The target is a type IV Mrr restriction endonuclease domain-containing protein from an Armatimonadota bacterium, and the sequence here may be just one domain of it.

Target sequence: MFDLAEGKDYRVVGEPTSVEDARALAQHDRDEFQKWAIGLIPRARPYQDKKGKDTGIDGVLFFKDDLKDPKRALIQVKSGRVSVKDIRDFRGVLEREGATLGLFVTLEPPTRDMVQEAAQAGGYTTPLGNLRIPRLQIRTVEALLGGEGFAIPSAALLMGVAQAERVAATSEQKALEM

Our starting binder is a helical miniprotein of 70 residues: DAARKERVIREIREAARAHGNEDLFPRYEAFVRASGDMTLAQLVELEAFNEAVNRRDPDFYHAAQEIQVR

Co-folded model of the target and the binder:
């Protein structure tokens, strides 16, 4: 094991320890912690539908990976102890809601059993590009703060090659019209 | 399917009015009508448009997305 003791010679001068701030917020106000954590995910919003008091849904994100309607990813946030039961419960929520992806945010590191359970949720294959994406993804708050986001299909990524060809064709059309 | 598109267009128009975003509605209507027949260029334009709408008014952005998912 490498000797990488936290809070010793490693500390980057002038950079705050955002995980420490996250832990303090979670201890002080769990609801605000959940809203803050969802804010680390681009385009995500806290879930505000009050039809079900305990829906198992903390946030929602919309994405579009084909030429049709947008799709939904559901978000769950945990600040305390986590276990494989939490992942099984979240799988049930995804199936109940018919959601395309599930994004599980945890302050504490996931266990090996949680990772294995998430993998058993299988993959989602994008209609464009035929890319296989894990249906249920786990990220720690630390990973999100470090820039390791969730794997979400984006139209821009899937259309990168088509965009290059489109730009070339548009340039030719523009020249003809002049 | 056509009936669904007309419902979506109507509800987005109402949402745009309610949020003070009526100027955005003509482009939303065009994108909804193109759904299923959208070109790749239109998909890129839609993504940029959605980004701008979310930046301007996140509540309206999410309402419009919910209407389309529904």

The site on the target includes Phe62 on a strand, loop residues such as Arg43, Arg45 and the stretch from Lys64 to Pro70, and a helix carrying Ala155 and Met159. All structures and binding effects here come from computation, not measurement. Each variant mutates the binder and is compared with the parent sequence, meaning the best design so far.

## Positions 15, 53 and 69

We change alanine 15 to leucine, valine 53 to alanine and valine 69 to serine. Only Val69 has steady contacts, with the target's Phe62 and Pro70. Does this help, hurt or make no difference?

Result: It hurts predicted binding, and no reliable pose emerges. Serine may be too small and polar for that hydrophobic patch, though the other mutations could disturb the binder's fold.

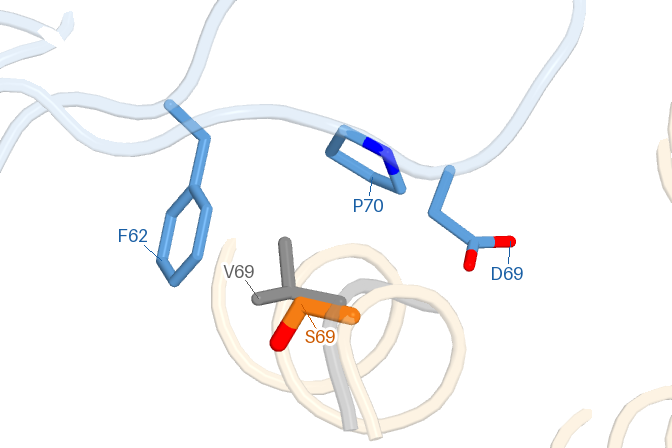
Valine 69 to serine near the target's Phe62 and Pro70, with the old side chain gray, the new one orange and target residues blue. Each close-up shows one of several predicted models, with close polar atoms joined by dashes; some don't hold up in repeat predictions, and the text doesn't count them.

## Positions 40 and 59

Take leucine 40 to phenylalanine and aspartate 59 to glutamate. Leu40 rests on the target's Met159, and Asp59 forms a salt bridge with its Arg45. Is binding preserved?

Result: No, predicted binding is reduced. Phe40 additionally reaches the target's Gly160 and Gln163, and Glu59 keeps the bridge, but binder Leu43 loses the target's Lys64. Larger side chains may gain contacts while unsettling their neighbors.

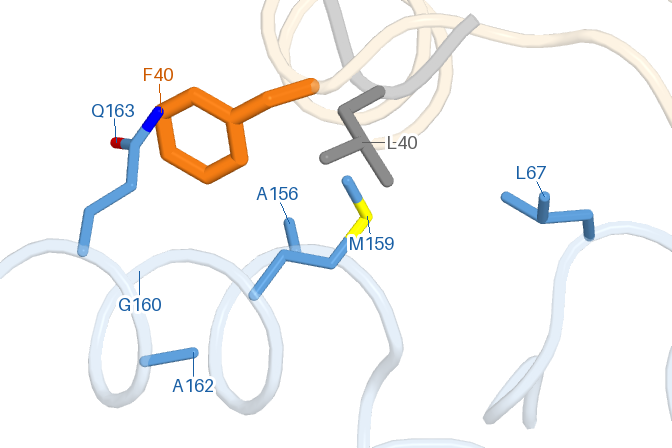
Leucine 40 to phenylalanine, with the target's Met159, Gly160 and Gln163.

## Positions 47, 50 and 66

Now try glutamate 47 to isoleucine, asparagine 50 to serine and glutamate 66 to isoleucine. On the target, Glu47 hydrogen-bonds to the backbone of Ala155 and Ala156, Asn50 grazes Arg43, and Glu66 lies against Phe62. Does this variant enhance binding?

Result: No, it reduces predicted binding and leaves the pose uncertain. Isoleucine's side chain cannot make those backbone hydrogen bonds, which may be part of the cost.

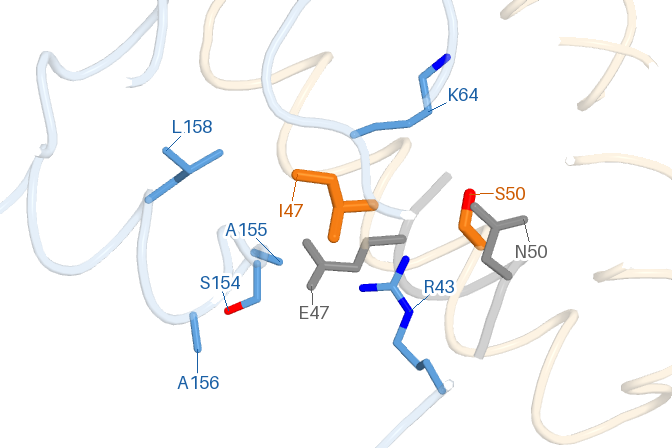
Glutamate 47 to isoleucine and asparagine 50 to serine, with the target's Arg43, Ala155 and Ala156.

## Positions 43 and 65

Consider leucine 43 to tyrosine with glutamine 65 to arginine. Leu43 sits among the target's Lys64, Leu67, Ala155 and Met159, while Gln65 touches its Phe62. Does this undermine what the parent sequence does well?

Result: Yes, predicted binding falls sharply, with no dependable pose. Tyrosine may crowd a space that fits leucine, and arginine puts charge beside a nonpolar patch.

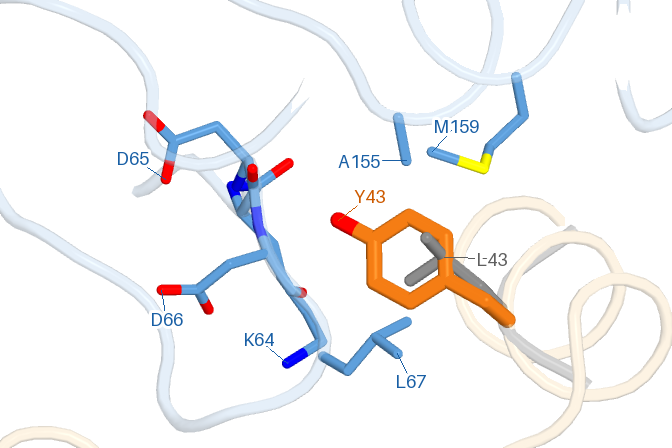
Leucine 43 to tyrosine, overlaid on the parent's pose, near the target's Lys64, Leu67, Ala155 and Met159.

## Positions 47 and 58

We change glutamate 47 to phenylalanine and proline 58 to phenylalanine. Glu47 holds the target's backbone at Ala155 and Ala156, and Pro58 only brushes its Arg45. Is this variant better, worse or the same?

Result: Much worse in the prediction, and it cannot be placed with confidence. Again a nonpolar side chain replaces a hydrogen-bonding one at 47, although losing the proline could also matter.

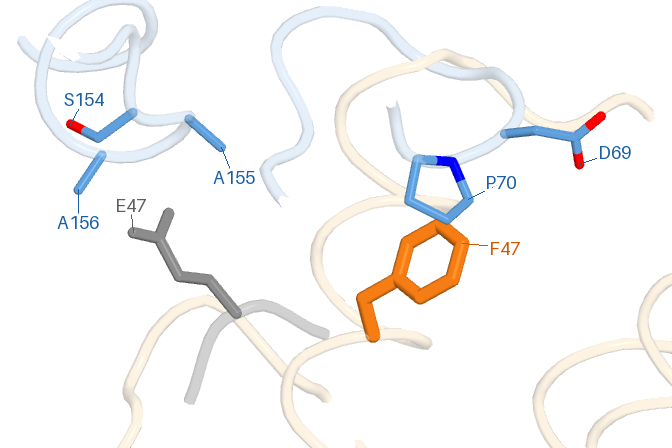
Glutamate 47 to phenylalanine, overlaid on the parent's pose, near the target's Ser154, Ala155 and Ala156.

## Positions 65 and 66

Next come glutamine 65 to aspartate and glutamate 66 to arginine. Both original residues lean on the target's Phe62. Does this give the target a stronger partner?

Result: No, a far weaker one is predicted, without a trustworthy pose. A short, charged aspartate probably covers the ring poorly, and the charge reversal at 66 may add to the loss.

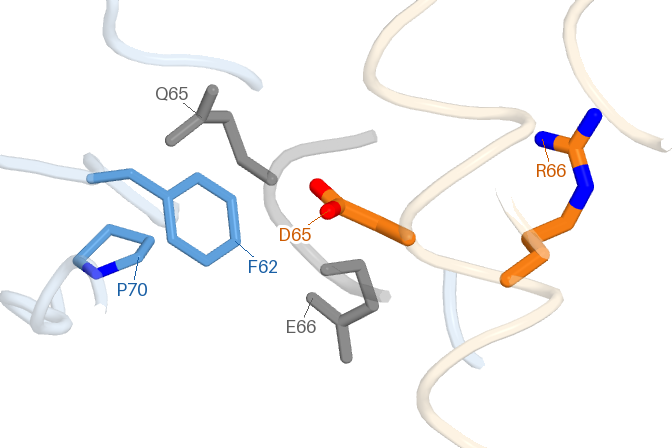
Glutamine 65 to aspartate and glutamate 66 to arginine, overlaid on the parent's pose, with the target's Phe62 and Pro70.

## Positions 46 and 68

How would you rate leucine 46 to phenylalanine with glutamine 68 to leucine? Leu46 contacts the target's Lys64, and Gln68 its Pro70.

Result: The pair hurts predicted binding, and the pose is unresolved. With no contacts to inspect, we cannot say which mutation is responsible.

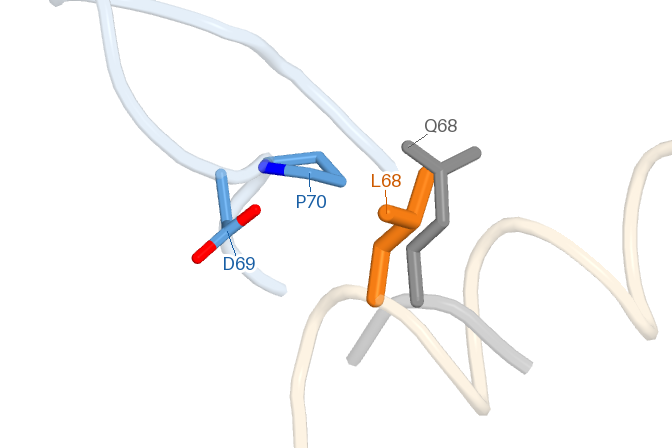
Glutamine 68 to leucine beside the target's Asp69 and Pro70.

## Positions 22 and 65

Take glutamate 22 to aspartate and glutamine 65 to methionine. Glu22 has no steady partner on the target, and Gln65 touches its Phe62. Is binding preserved?

Result: Preserved and improved, by prediction, so this becomes the parent sequence. Asp22 makes no steady contact, while Met65 spans the target's Phe62 and Pro70. A flexible, nonpolar side chain plausibly suits those rings better than the polar or charged ones tried, though its effect is not isolated.

The pose also shifts. Binder Ala34, Met38 and Leu40 gain the target's Leu67, Asp66 and Leu128, respectively. Binder Gly36 loses a backbone hydrogen bond to the target's Leu67, and binder Leu43 leaves its Lys64 and Leu67.

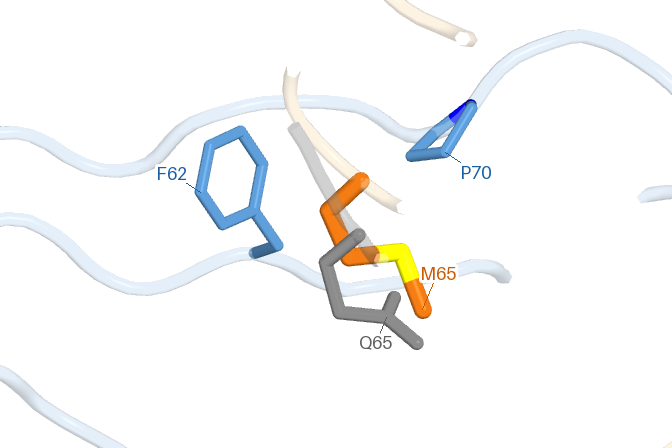
Glutamine 65 to methionine, with the target's Phe62 and Pro70.

## Positions 18, 38 and 50

Now try alanine 18 to glutamate, methionine 38 to leucine and asparagine 50 to leucine. Met38 lies against the target's Asp66 and Leu67, and the other two have no steady contact. Does this variant enhance binding?

Result: Yes, predicted binding improves greatly, and all three mutations enter the parent sequence. Glu18 has no steady partner, Leu38 keeps methionine's contacts, and Leu50 newly meets the target's Lys64. Leucine may cover the nonpolar stem of that lysine, but the credit belongs to the set.

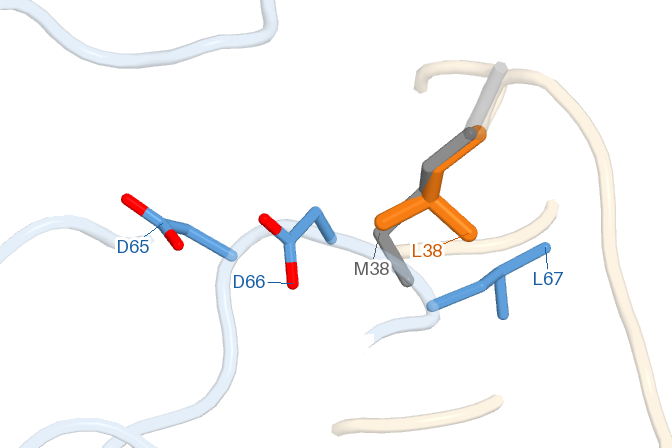
Methionine 38 to leucine beside the target's Asp66 and Leu67.

## Positions 35 and 40

Consider serine 35 to phenylalanine with leucine 40 to aspartate. Ser35 skims the target's Leu67, while Leu40 nestles against its Leu128, Ala155 and Met159. Does this undermine the parent sequence?

Result: Yes, severely, in the prediction. Phe35 makes only glancing contact, and Asp40 retains just the target's Met159. Placing a charge in this hydrophobic patch is a likely cost.

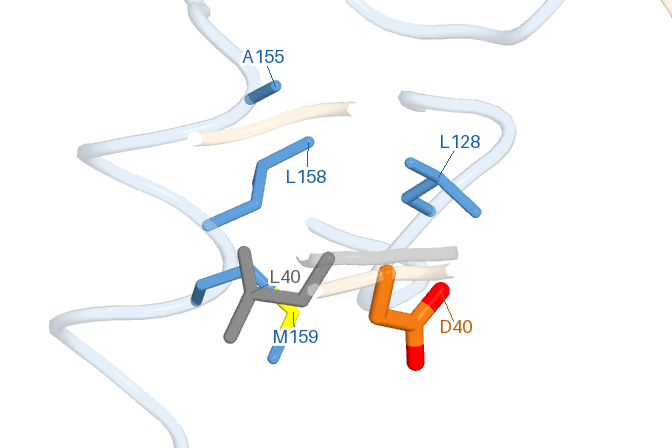
Leucine 40 to aspartate, with the target's Leu128, Ala155 and Met159.

## Positions 35, 62 and 68

We change serine 35 to asparagine, histidine 62 to tryptophan and glutamine 68 to leucine. On the target, the originals graze Leu67, rest on Arg45 and touch Pro70, respectively. Better, worse or the same?

Result: Predicted binding is much worse. Asn35 and Leu68 keep the same partners, and Trp62 adds the target's Val60 and Phe62, so the contacts do not explain the drop.

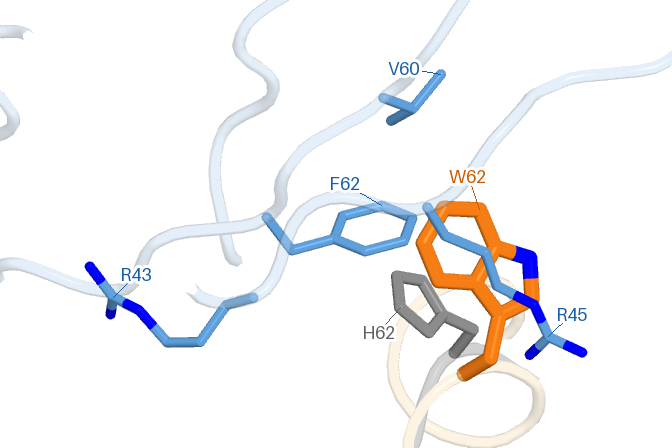
Histidine 62 to tryptophan near the target's Arg45, Val60 and Phe62.

## Positions 36 and 46

Next come glycine 36 to alanine and leucine 46 to glutamine. Gly36 is at the edge of the target's Leu67, and Leu46 presses on its Lys64. Does the target get a stronger partner?

Result: No, the computed partner is far weaker. Gln46 hydrogen-bonds to the target's Lys64 and touches its Leu67, while Ala36 brushes its Lys68. Binder Leu43 gains the target's Lys64 through Asp66, but binder Ala34 loses the target's Leu67, and Leu40 loses its hold on the target's Leu128 and Ala155. The new contacts seem a poor trade for that hydrophobic packing.

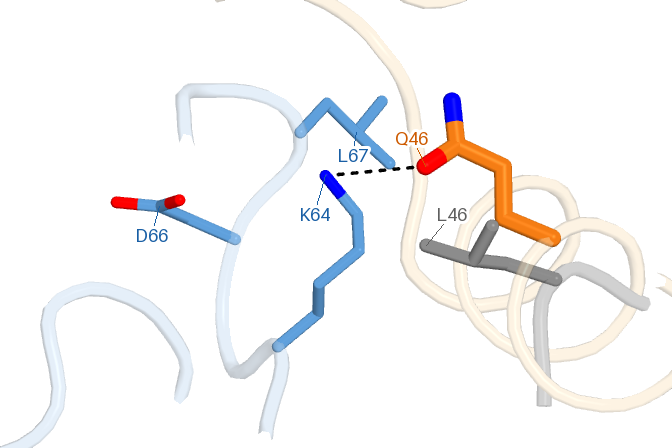
Leucine 46 to glutamine, with the target's Lys64, Asp66 and Leu67.

## Positions 40, 43 and 51

Rate leucine 40 to phenylalanine, leucine 43 to phenylalanine and glutamate 51 to proline. On the target, Leu40 contacts Leu128, Ala155 and Met159, Leu43 contacts Ala155, and Glu51 grazes Arg43. Helpful, harmful or neutral?

Result: Very harmful to predicted binding, with no credible pose. The rings may overfill the interface, and proline could break the binder's third helix.

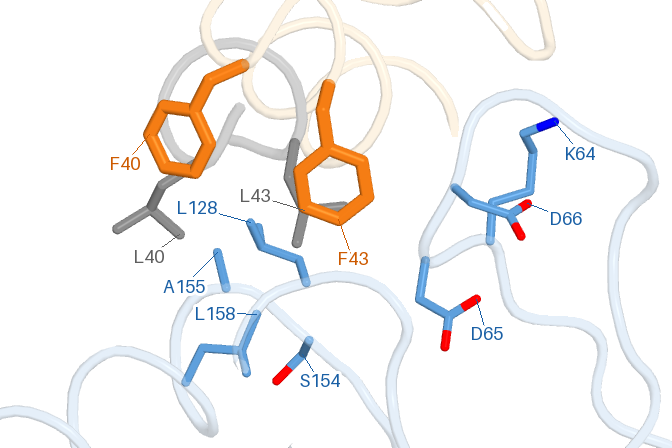
Leucine 40 and leucine 43, each to phenylalanine, overlaid on the parent's pose near the target's Lys64, Leu128 and Ala155.

## Positions 37, 40 and 50

Take aspartate 37 to methionine, leucine 40 to tryptophan and leucine 50 to glutamine. On the target, Asp37 skims Leu67, Leu40 fits against Leu128, Ala155 and Met159, and Leu50 covers Lys64. Is binding preserved?

Result: No, predicted binding drops steeply, and the pose is unreliable. Tryptophan may be too bulky at 40, and glutamine gives up a nonpolar side chain at 50.

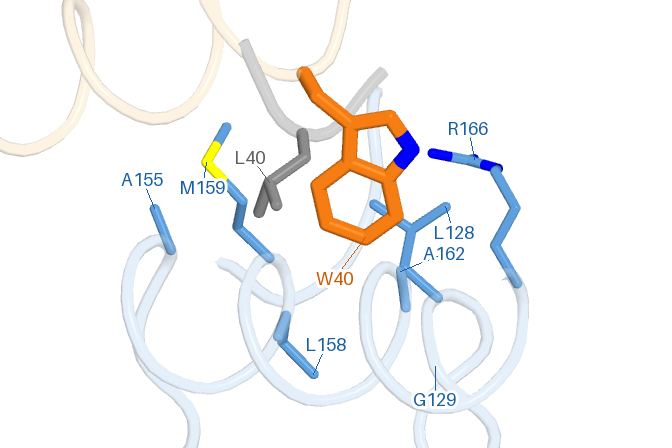
Leucine 40 to tryptophan, with the target's Leu128, Ala155 and Met159.

## Positions 54 and 59

Now try asparagine 54 to glutamine and aspartate 59 to proline. Asn54 scarcely reaches the target's Arg43, while Asp59 forms a salt bridge with its Arg45. Does this variant enhance binding?

Result: No, it greatly reduces predicted binding. Gln54 now rests on the target's Arg43, but Pro59 has no steady contact. The lost bridge is a plausible cause, as is proline straining the binder's fourth helix.

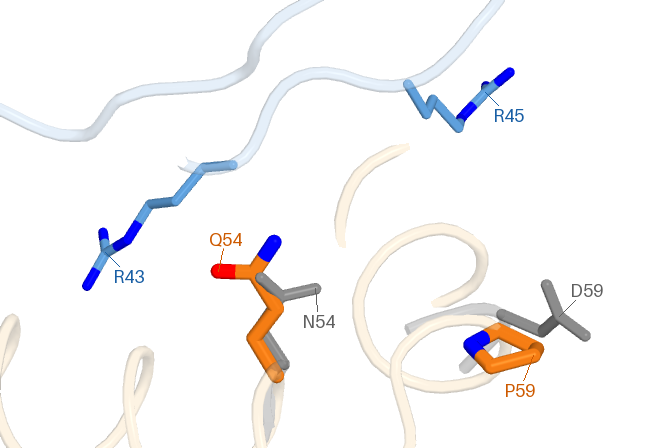
Asparagine 54 to glutamine and aspartate 59 to proline, with the target's Arg43 and Arg45.

## What the target wants

The best design carries alanine 18 to glutamate, glutamate 22 to aspartate, methionine 38 to leucine, asparagine 50 to leucine and glutamine 65 to methionine. Its interface is modelled with confidence, and its predicted binding is far better than the start's.

Final sequence: DAARKERVIREIREAAREHGNDDLFPRYEAFVRASGDLTLAQLVELEAFLEAVNRRDPDFYHAAMEIQVR

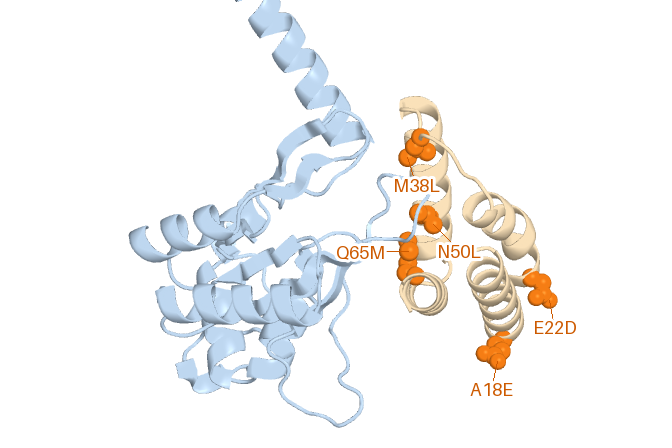
The whole final complex, with the target pale blue, the binder pale orange and side chains that differ from the start as orange spheres.

The predictions favor medium-sized nonpolar side chains across this site. Binder Leu40 and Leu43 meet the target's Ala155, with Leu40 also reaching its Leu128 and Met159. Binder Leu46 and Leu50 cover the target's Lys64, and Ala34 and Leu38 its Leu67. Binder Met65 and Val69 lie across the target's Phe62 and Pro70, flanked by binder Glu66 and Gln68.

The favored design also keeps polar anchors: binder Arg4 pairs with the target's Asp69, binder Asp59 with its Arg45, and binder Glu47 with its Ala155 backbone.

Because mutations always come in groups, the cautions are inferences. The predictions disfavor aromatic rings at binder positions 40, 43 and 46, charge at 40 or 65, nonpolar replacements for Glu47, and proline at 51 or 59. Extra contacts alone do not promise better predicted binding.